Q: The target is a retron Se72 family effector protein from Betaproteobacteria: MAEVLTGRSVGVIRCYYPLKGYGFIRRLKGKDVFFYRSDASGEEMLFDGAQVSFILQEENKGPRAFEIERIG

The starting binder is a nanobody, numbered sequentially: QVQLQESGGGLVQPGGSLRLSCAASGRLSSDYVMSWFRQAPGKEREFVAVARWIDGTIFYADSVQGRFTVSRDDAKNTVYLQMNSLKPEDTAVYYCAIDQSLTSSSPEDYWGQGTQVTVSA

Backbone model:
Amino acid sequence: MAEVLTGRSVGVIRCYYPLKGYGFIRRLKGKDVFFYRSDASGEEMLFDGAQVSFILQEENKGPRAFEIERIG
Amino acid sequence: QVQLQESGGGLVQPGGSLRLSCAASGRLSSDYVMSWFRQAPGKEREFVAVARWIDGTIFYADSVQGRFTVSRDDAKNTVYLQMNSLKPEDTAVYYCAIDQSLTSSSPEDYWGQGTQVTVSA
């Protein structure tokens, strides 16, 4: 619902690998969404279970999140 | 406890293909994530590709999209990087890495020693 109104998707951080600089976001439906650390507003929010909103890009490259922000 | 061995590198002409292998020894969780990185002389290590096999999520760096493909052979505990349409800028040492559901892991524990890929006329 909030996703439709803002053009943003929502999900939960599943995992983040700080030594490699990437992680995955779990959605209610669909594959996990890849993200680079550089597309998140801060590293402190990249913990397992954190709720986030993001811009989803799904093209040929696989699903990727941009402009990741914590919800709440 | 997981050890990785890369192989399949070599010298190839521009436009050629190579398939890199990464054989894992030890036990992998069902939700492991496999990635490939590469490092050219004098440059920082750079992300190439990642796969989360449990749900089939795969993502490629822009520089390799459409040319490189990741896959695995469940029976051999081996993951692959198929590299097509190779260019001189793909010249690098290629590393595979595996991460499991753990919150963190040492890169030295889950990286191979690398395999050299050289693309030159």

A: Every structure and effect on binding here is a computational prediction, not a measurement.

Q: Should I worry that L102I might wreck binding?

A: No, predicted binding stays about the same. Neither leucine nor isoleucine at this CDR3 position keeps steady contact with the target. The starting design remains the parent, on which edits are made.

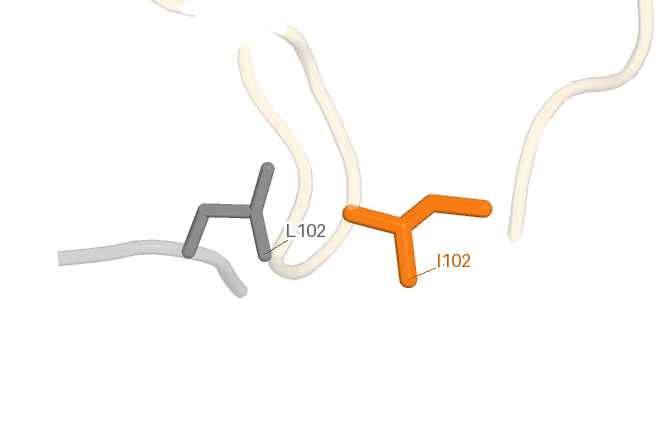
L102I, with no target residue nearby; close-ups show old side chains in gray, new ones in orange and target residues in blue. The close-ups each come from a single predicted structure, whose polar contacts are dashed; only those that persist from model to model count as bonds in the text.

Q: After D99I, does the binder attach better than before?

A: No, it is predicted to attach far less well. Asp99 in CDR3 rests against the target's Tyr17 and forms a salt bridge with its Lys20. Isoleucine cannot pair with that positive charge, which may explain why no reliable complex emerges.

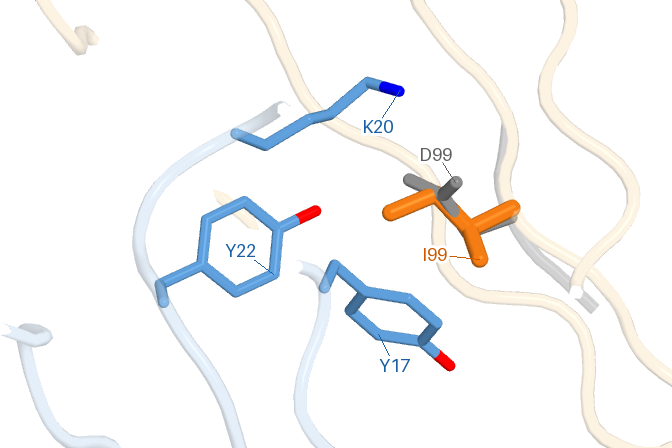
D99I beside target Tyr17, Lys20 and Tyr22.

Q: If the binder carried I54R/I58T/E108Y, would binding get stronger?

A: No, it is expected to weaken sharply, leaving the pose uncertain. In CDR2, Ile54 has no steady contact and Ile58 only grazes target Lys61 and Gly62. Glu108 in CDR3 has no steady contact either, so the contacts don't explain the loss.

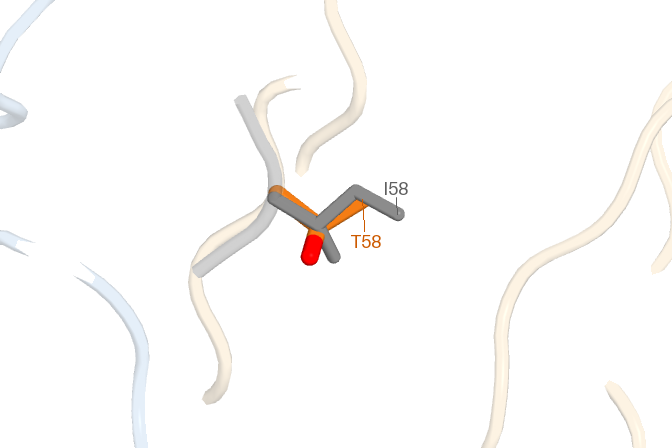
I58T, with no target residue close enough to draw.

Q: Does the binder bind better with Y110K?

A: No, about the same in the prediction. This CDR3 position stays clear of the target with either a ring or a positive charge. The parent is unchanged.

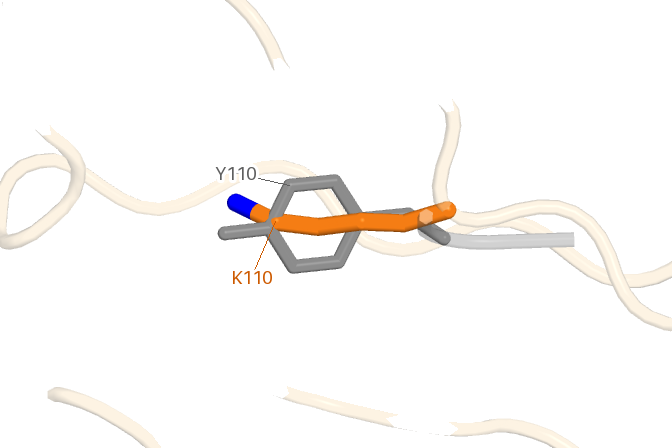
Y110K, with no target residue nearby.

Q: Is F59I an upgrade?

A: No, a predicted downgrade. Phe59 in CDR2 lies against the target's Phe34, Tyr36, Lys61, Gly62 and Arg64. A smaller, branched side chain probably covers this patch less well than a flat ring, though the variant's pose is too uncertain to tell.

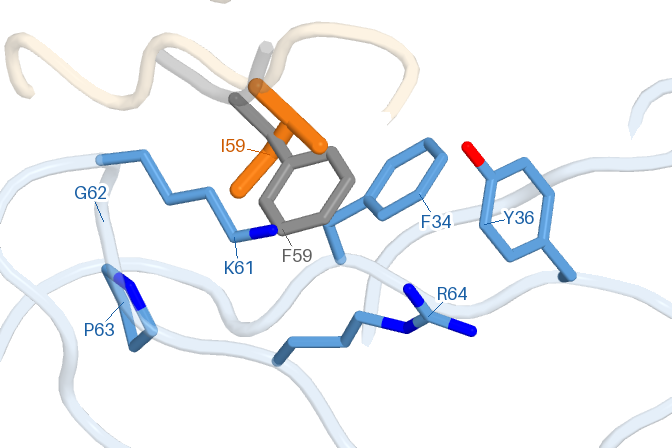
F59I among target Phe34, Tyr36, Lys61 and Arg64.

Q: How would binding shift with R52I/F59Y/D99Y?

A: It would likely weaken greatly, and no dependable pose is found. The edits remove the salt bridges from CDR2's Arg52 to target Asp32 and from Asp99 to target Lys20, and add a hydroxyl to the binder's Phe59 ring. Their separate effects are unknown.

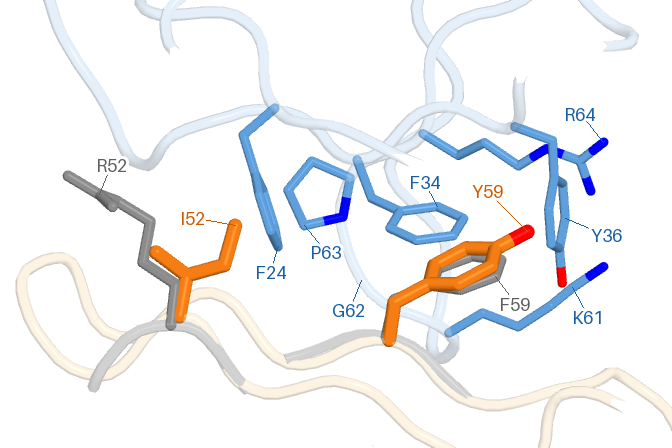
F59Y and R52I near target Phe24, Phe34 and Tyr36.

Q: Is there reason to fear that S105R spoils binding?

A: No, the prediction hardly moves. Neither serine nor the much longer arginine finds a lasting target partner from this part of CDR3. The edit is not kept.

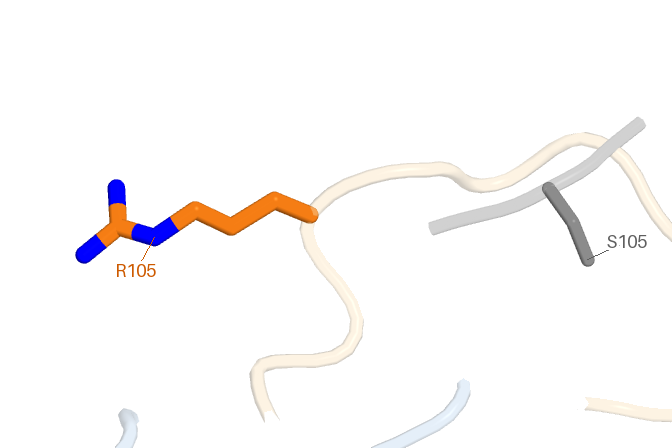
S105R, with no target residue in range.

Q: Does the binder hold the target better after V50Q?

A: No, far less well by the prediction, with no trustworthy pose. Val50 in CDR2 nestles against three target rings, Tyr22, Phe24 and Phe34. Glutamine is longer and polar, probably a poor fit for that hydrophobic surface.

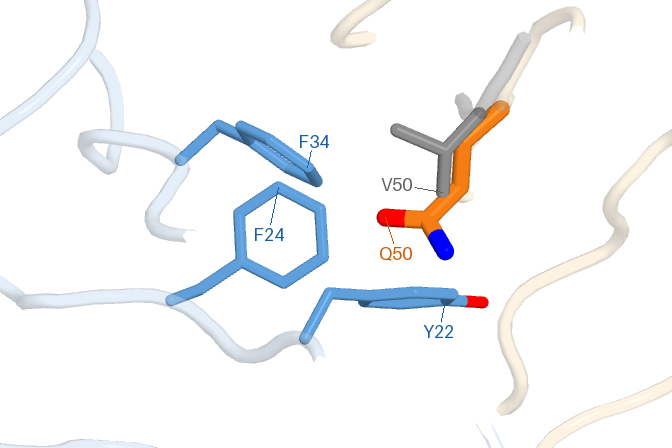
V50Q against target Tyr22, Phe24 and Phe34.

Q: Would carrying S35T/I58V/F59S strengthen binding?

A: No, predicted binding falls steeply and the pose becomes unclear. Ser35 in CDR1 hydrogen-bonds to target Tyr22, while the binder's Ile58 makes only slight contact. Losing its Phe59 ring is a plausible cause, given F59I, but is not isolated here.

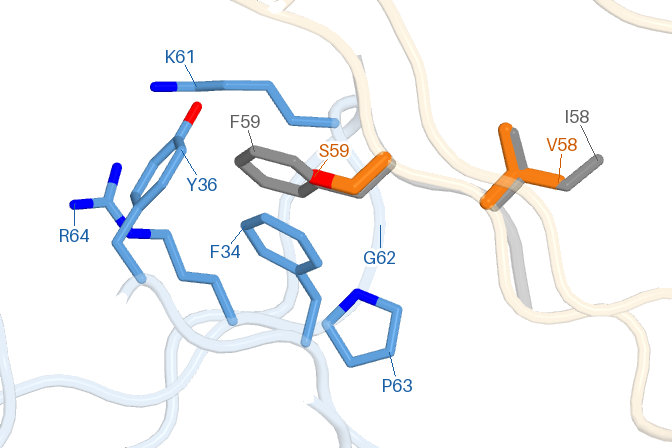
F59S and I58V near target Phe34, Tyr36 and Arg64.

Q: Is binding better with D99W?

A: No, it is predicted to be far worse, without a convincing pose. Tryptophan offers a large ring to target Tyr17 but no charge for target Lys20. As with isoleucine, hydrophobic bulk seems no substitute for the salt bridge.

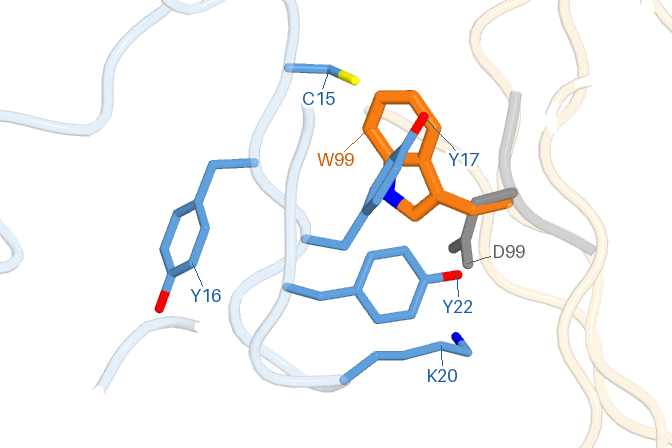
D99W beside target Tyr17, Lys20 and Tyr22.

Q: Is V33N/S101R/P107S an upgrade?

A: Yes, a predicted upgrade, and it becomes the parent. In CDR1, Val33 touches target Tyr17, Tyr22 and Phe24; Asn33 keeps the Phe24 contact and hydrogen-bonds to Tyr22, while the binder's Ser35 and Phe37 lose that tyrosine. Two previously unengaged CDR3 positions also reach the target: Arg101 brushes Cys15 and Tyr17, and Ser107 rests on Tyr17. No single edit can take the credit.

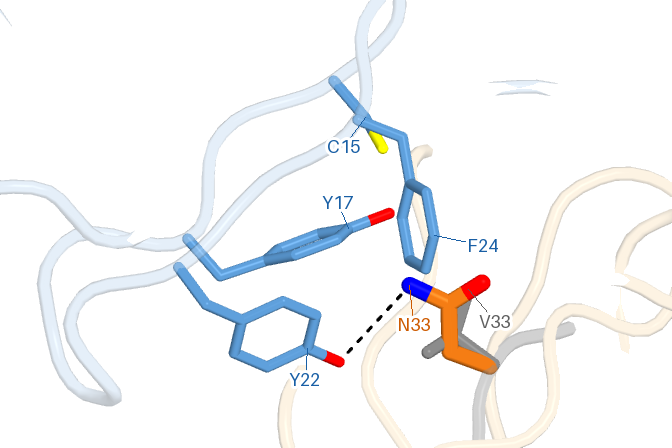
V33N with target Cys15, Tyr17, Tyr22 and Phe24.

Q: What would R101E do to binding?

A: It would likely weaken it. Glu101 settles against target Cys15, which arginine only brushes. However, the binder's Asn33 leaves target Tyr22 and Phe24 for a hydrogen bond to Tyr17, and its Thr57 loses a hydrogen bond to the backbone of target Asp32. A negative charge here may unsettle the wider interface.

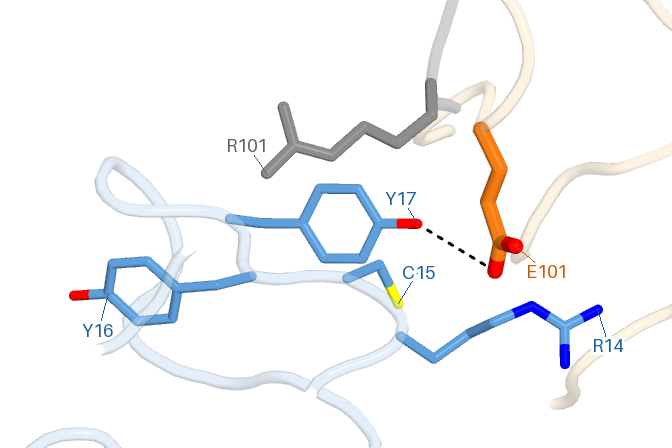
R101E near target Arg14, Cys15 and Tyr17.

Q: Should I be concerned that D99R could ruin binding?

A: Yes, predicted binding is far worse, with no reliable pose. In this parent, Asp99 hydrogen-bonds to target Tyr22 as well as pairing with target Lys20. Arginine would put a positive charge beside that lysine. All the replacements tried here remove the acid, which suggests it matters.

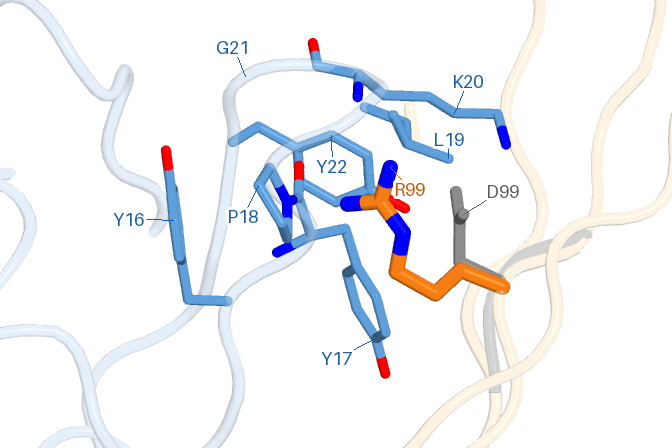
D99R among target Tyr17, Lys20 and Tyr22.

Q: Does the binder attach better after R101Q?

A: No, it is expected to attach about as before. Gln101 lies against target Tyr17 and hydrogen-bonds to it, replacing arginine's light touch without an overall gain. A positive charge therefore seems optional here, though the parent keeps Arg101.

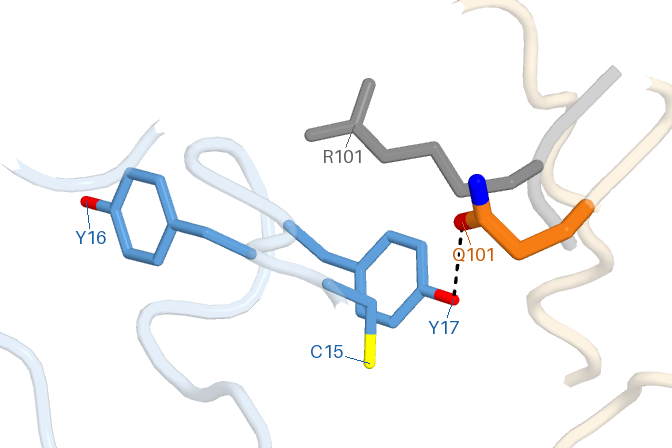
R101Q beside target Cys15, Tyr16 and Tyr17.

Q: If the binder carried T57I, would it bind more strongly?

A: No, modelled binding weakens. Thr57 in CDR2 touches target Phe24 and Pro63 and hydrogen-bonds to the backbone of target Asp32. Isoleucine, lacking the hydroxyl, merely leans on Asp32. The binder's Asp55 loses its bond to that backbone too, and its Asn33 and Val50 leave Phe24. New contacts, including a salt bridge from binder Asp62 to target Arg64, apparently don't compensate.

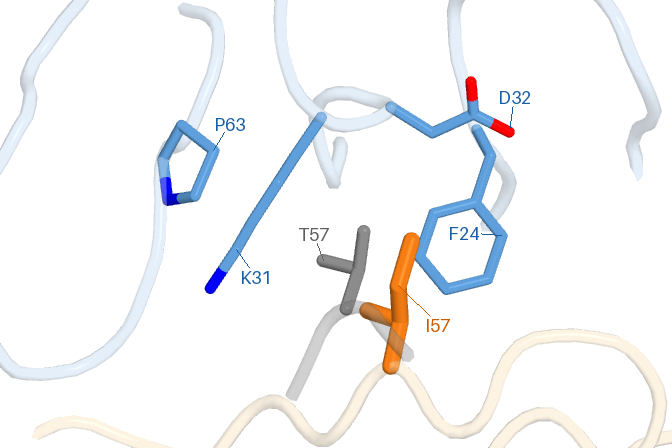
T57I with target Phe24, Lys31, Asp32 and Pro63.

Q: Does the binder bind better with D109S?

A: Yes, better in the prediction, making this the new parent. Asp109 in CDR3 forms a salt bridge with target Lys20, whereas serine only skims Lys20 and Tyr17. Meanwhile, the binder's Arg101 gains a backbone hydrogen bond to Tyr17. With Asp99 already paired to the lysine, a second acid may be dispensable, and the loop may sit better without it.

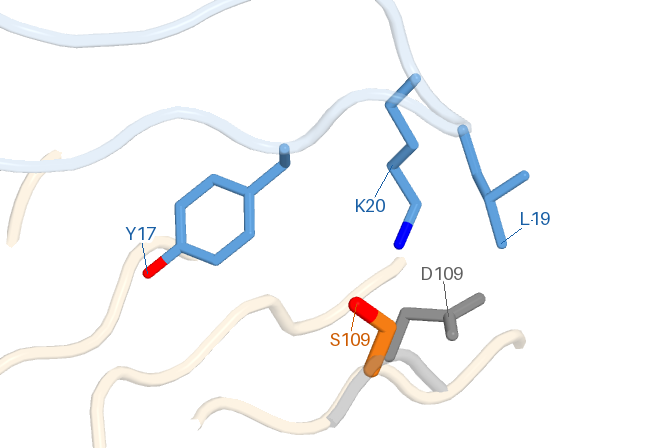
D109S near target Tyr17, Leu19 and Lys20.

Q: Does I98W count as an upgrade?

A: No, a computed downgrade. Both side chains at this CDR3 position only graze target Lys20. The binder's Asp55 gains contact with target Lys31, but its Arg101 loses the backbone bond to target Tyr17, so the extra bulk may displace the loop.

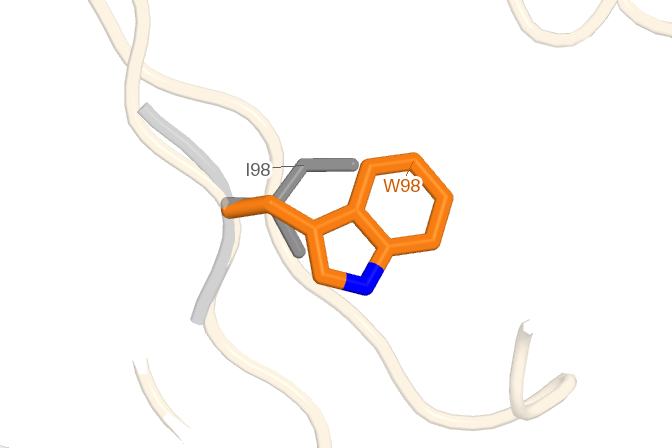
I98W, with no target residue close enough to draw.

Q: How would binding change with D31T/I54P/F59T?

A: It would probably drop sharply, and the pose is unresolved. Asp31 in CDR1 and Ile54 in CDR2 have just glancing contacts, with target Arg14 and Asp32 respectively. The binder again loses its Phe59 ring, and proline may constrain CDR2, but these effects cannot be separated.

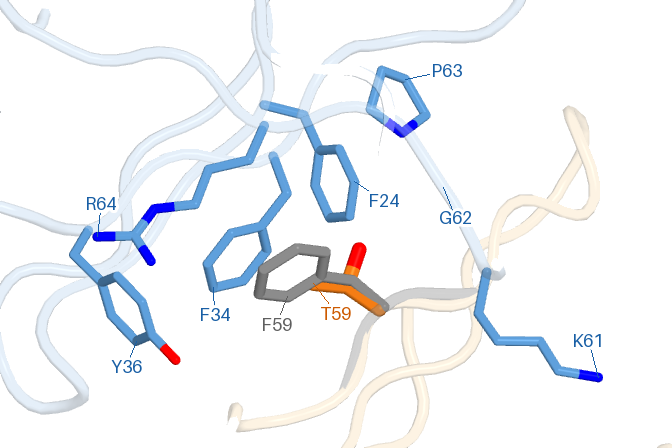
F59T near target Phe34, Tyr36 and Arg64.

Q: Need I worry that Y32F might wreck binding?

A: No, it is predicted to enhance it, and the edit is kept. It removes a hydroxyl in CDR1. Neither ring has steady target contact, so the contacts leave the gain unexplained.

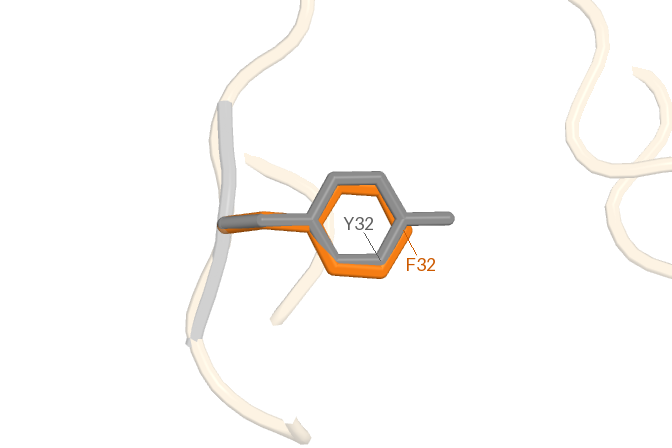
Y32F, with no target residue nearby.

Q: Which design comes out best overall?

A: The one carrying Y32F/V33N/S101R/P107S/D109S, which has a confidently modelled interface and far better predicted binding than the start: QVQLQESGGGLVQPGGSLRLSCAASGRLSSDFNMSWFRQAPGKEREFVAVARWIDGTIFYADSVQGRFTVSRDDAKNTVYLQMNSLKPEDTAVYYCAIDQRLTSSSSESYWGQGTQVTVSA

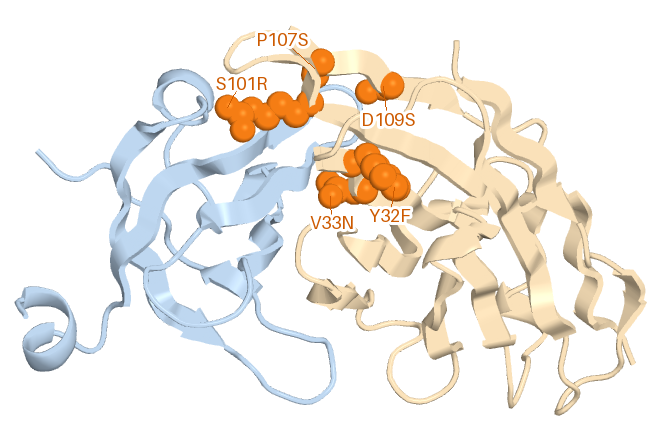
The final complex, with the target pale blue, the binder pale orange and side chains that differ from the start as orange spheres.

Q: What does this target want from a binder?

A: The predictions favor covering the aromatic side chains on its strands and pairing with the polar groups around them. On the binder, that means a compact hydrophobic Val50 against target Tyr22, Phe24 and Phe34, and a Phe59 ring against target Phe34 and Tyr36. It also means an acidic Asp99 for target Lys20 and Tyr22, and the Thr57 hydroxyl for the backbone of target Asp32.

The binder's Asn33, Arg101 and Ser107 are favored as a group. In the final model they meet target Tyr22, Asp48 and Tyr17 respectively, although glutamine at 101 does about as well in an earlier parent. Serine is preferred to aspartate at binder position 109, and phenylalanine to tyrosine at 32.

The predictions argue against removing the binder's acid at 99, ring at 59 or hydroxyl at 57, and against glutamine at 50, tryptophan at 98 or glutamate at 101.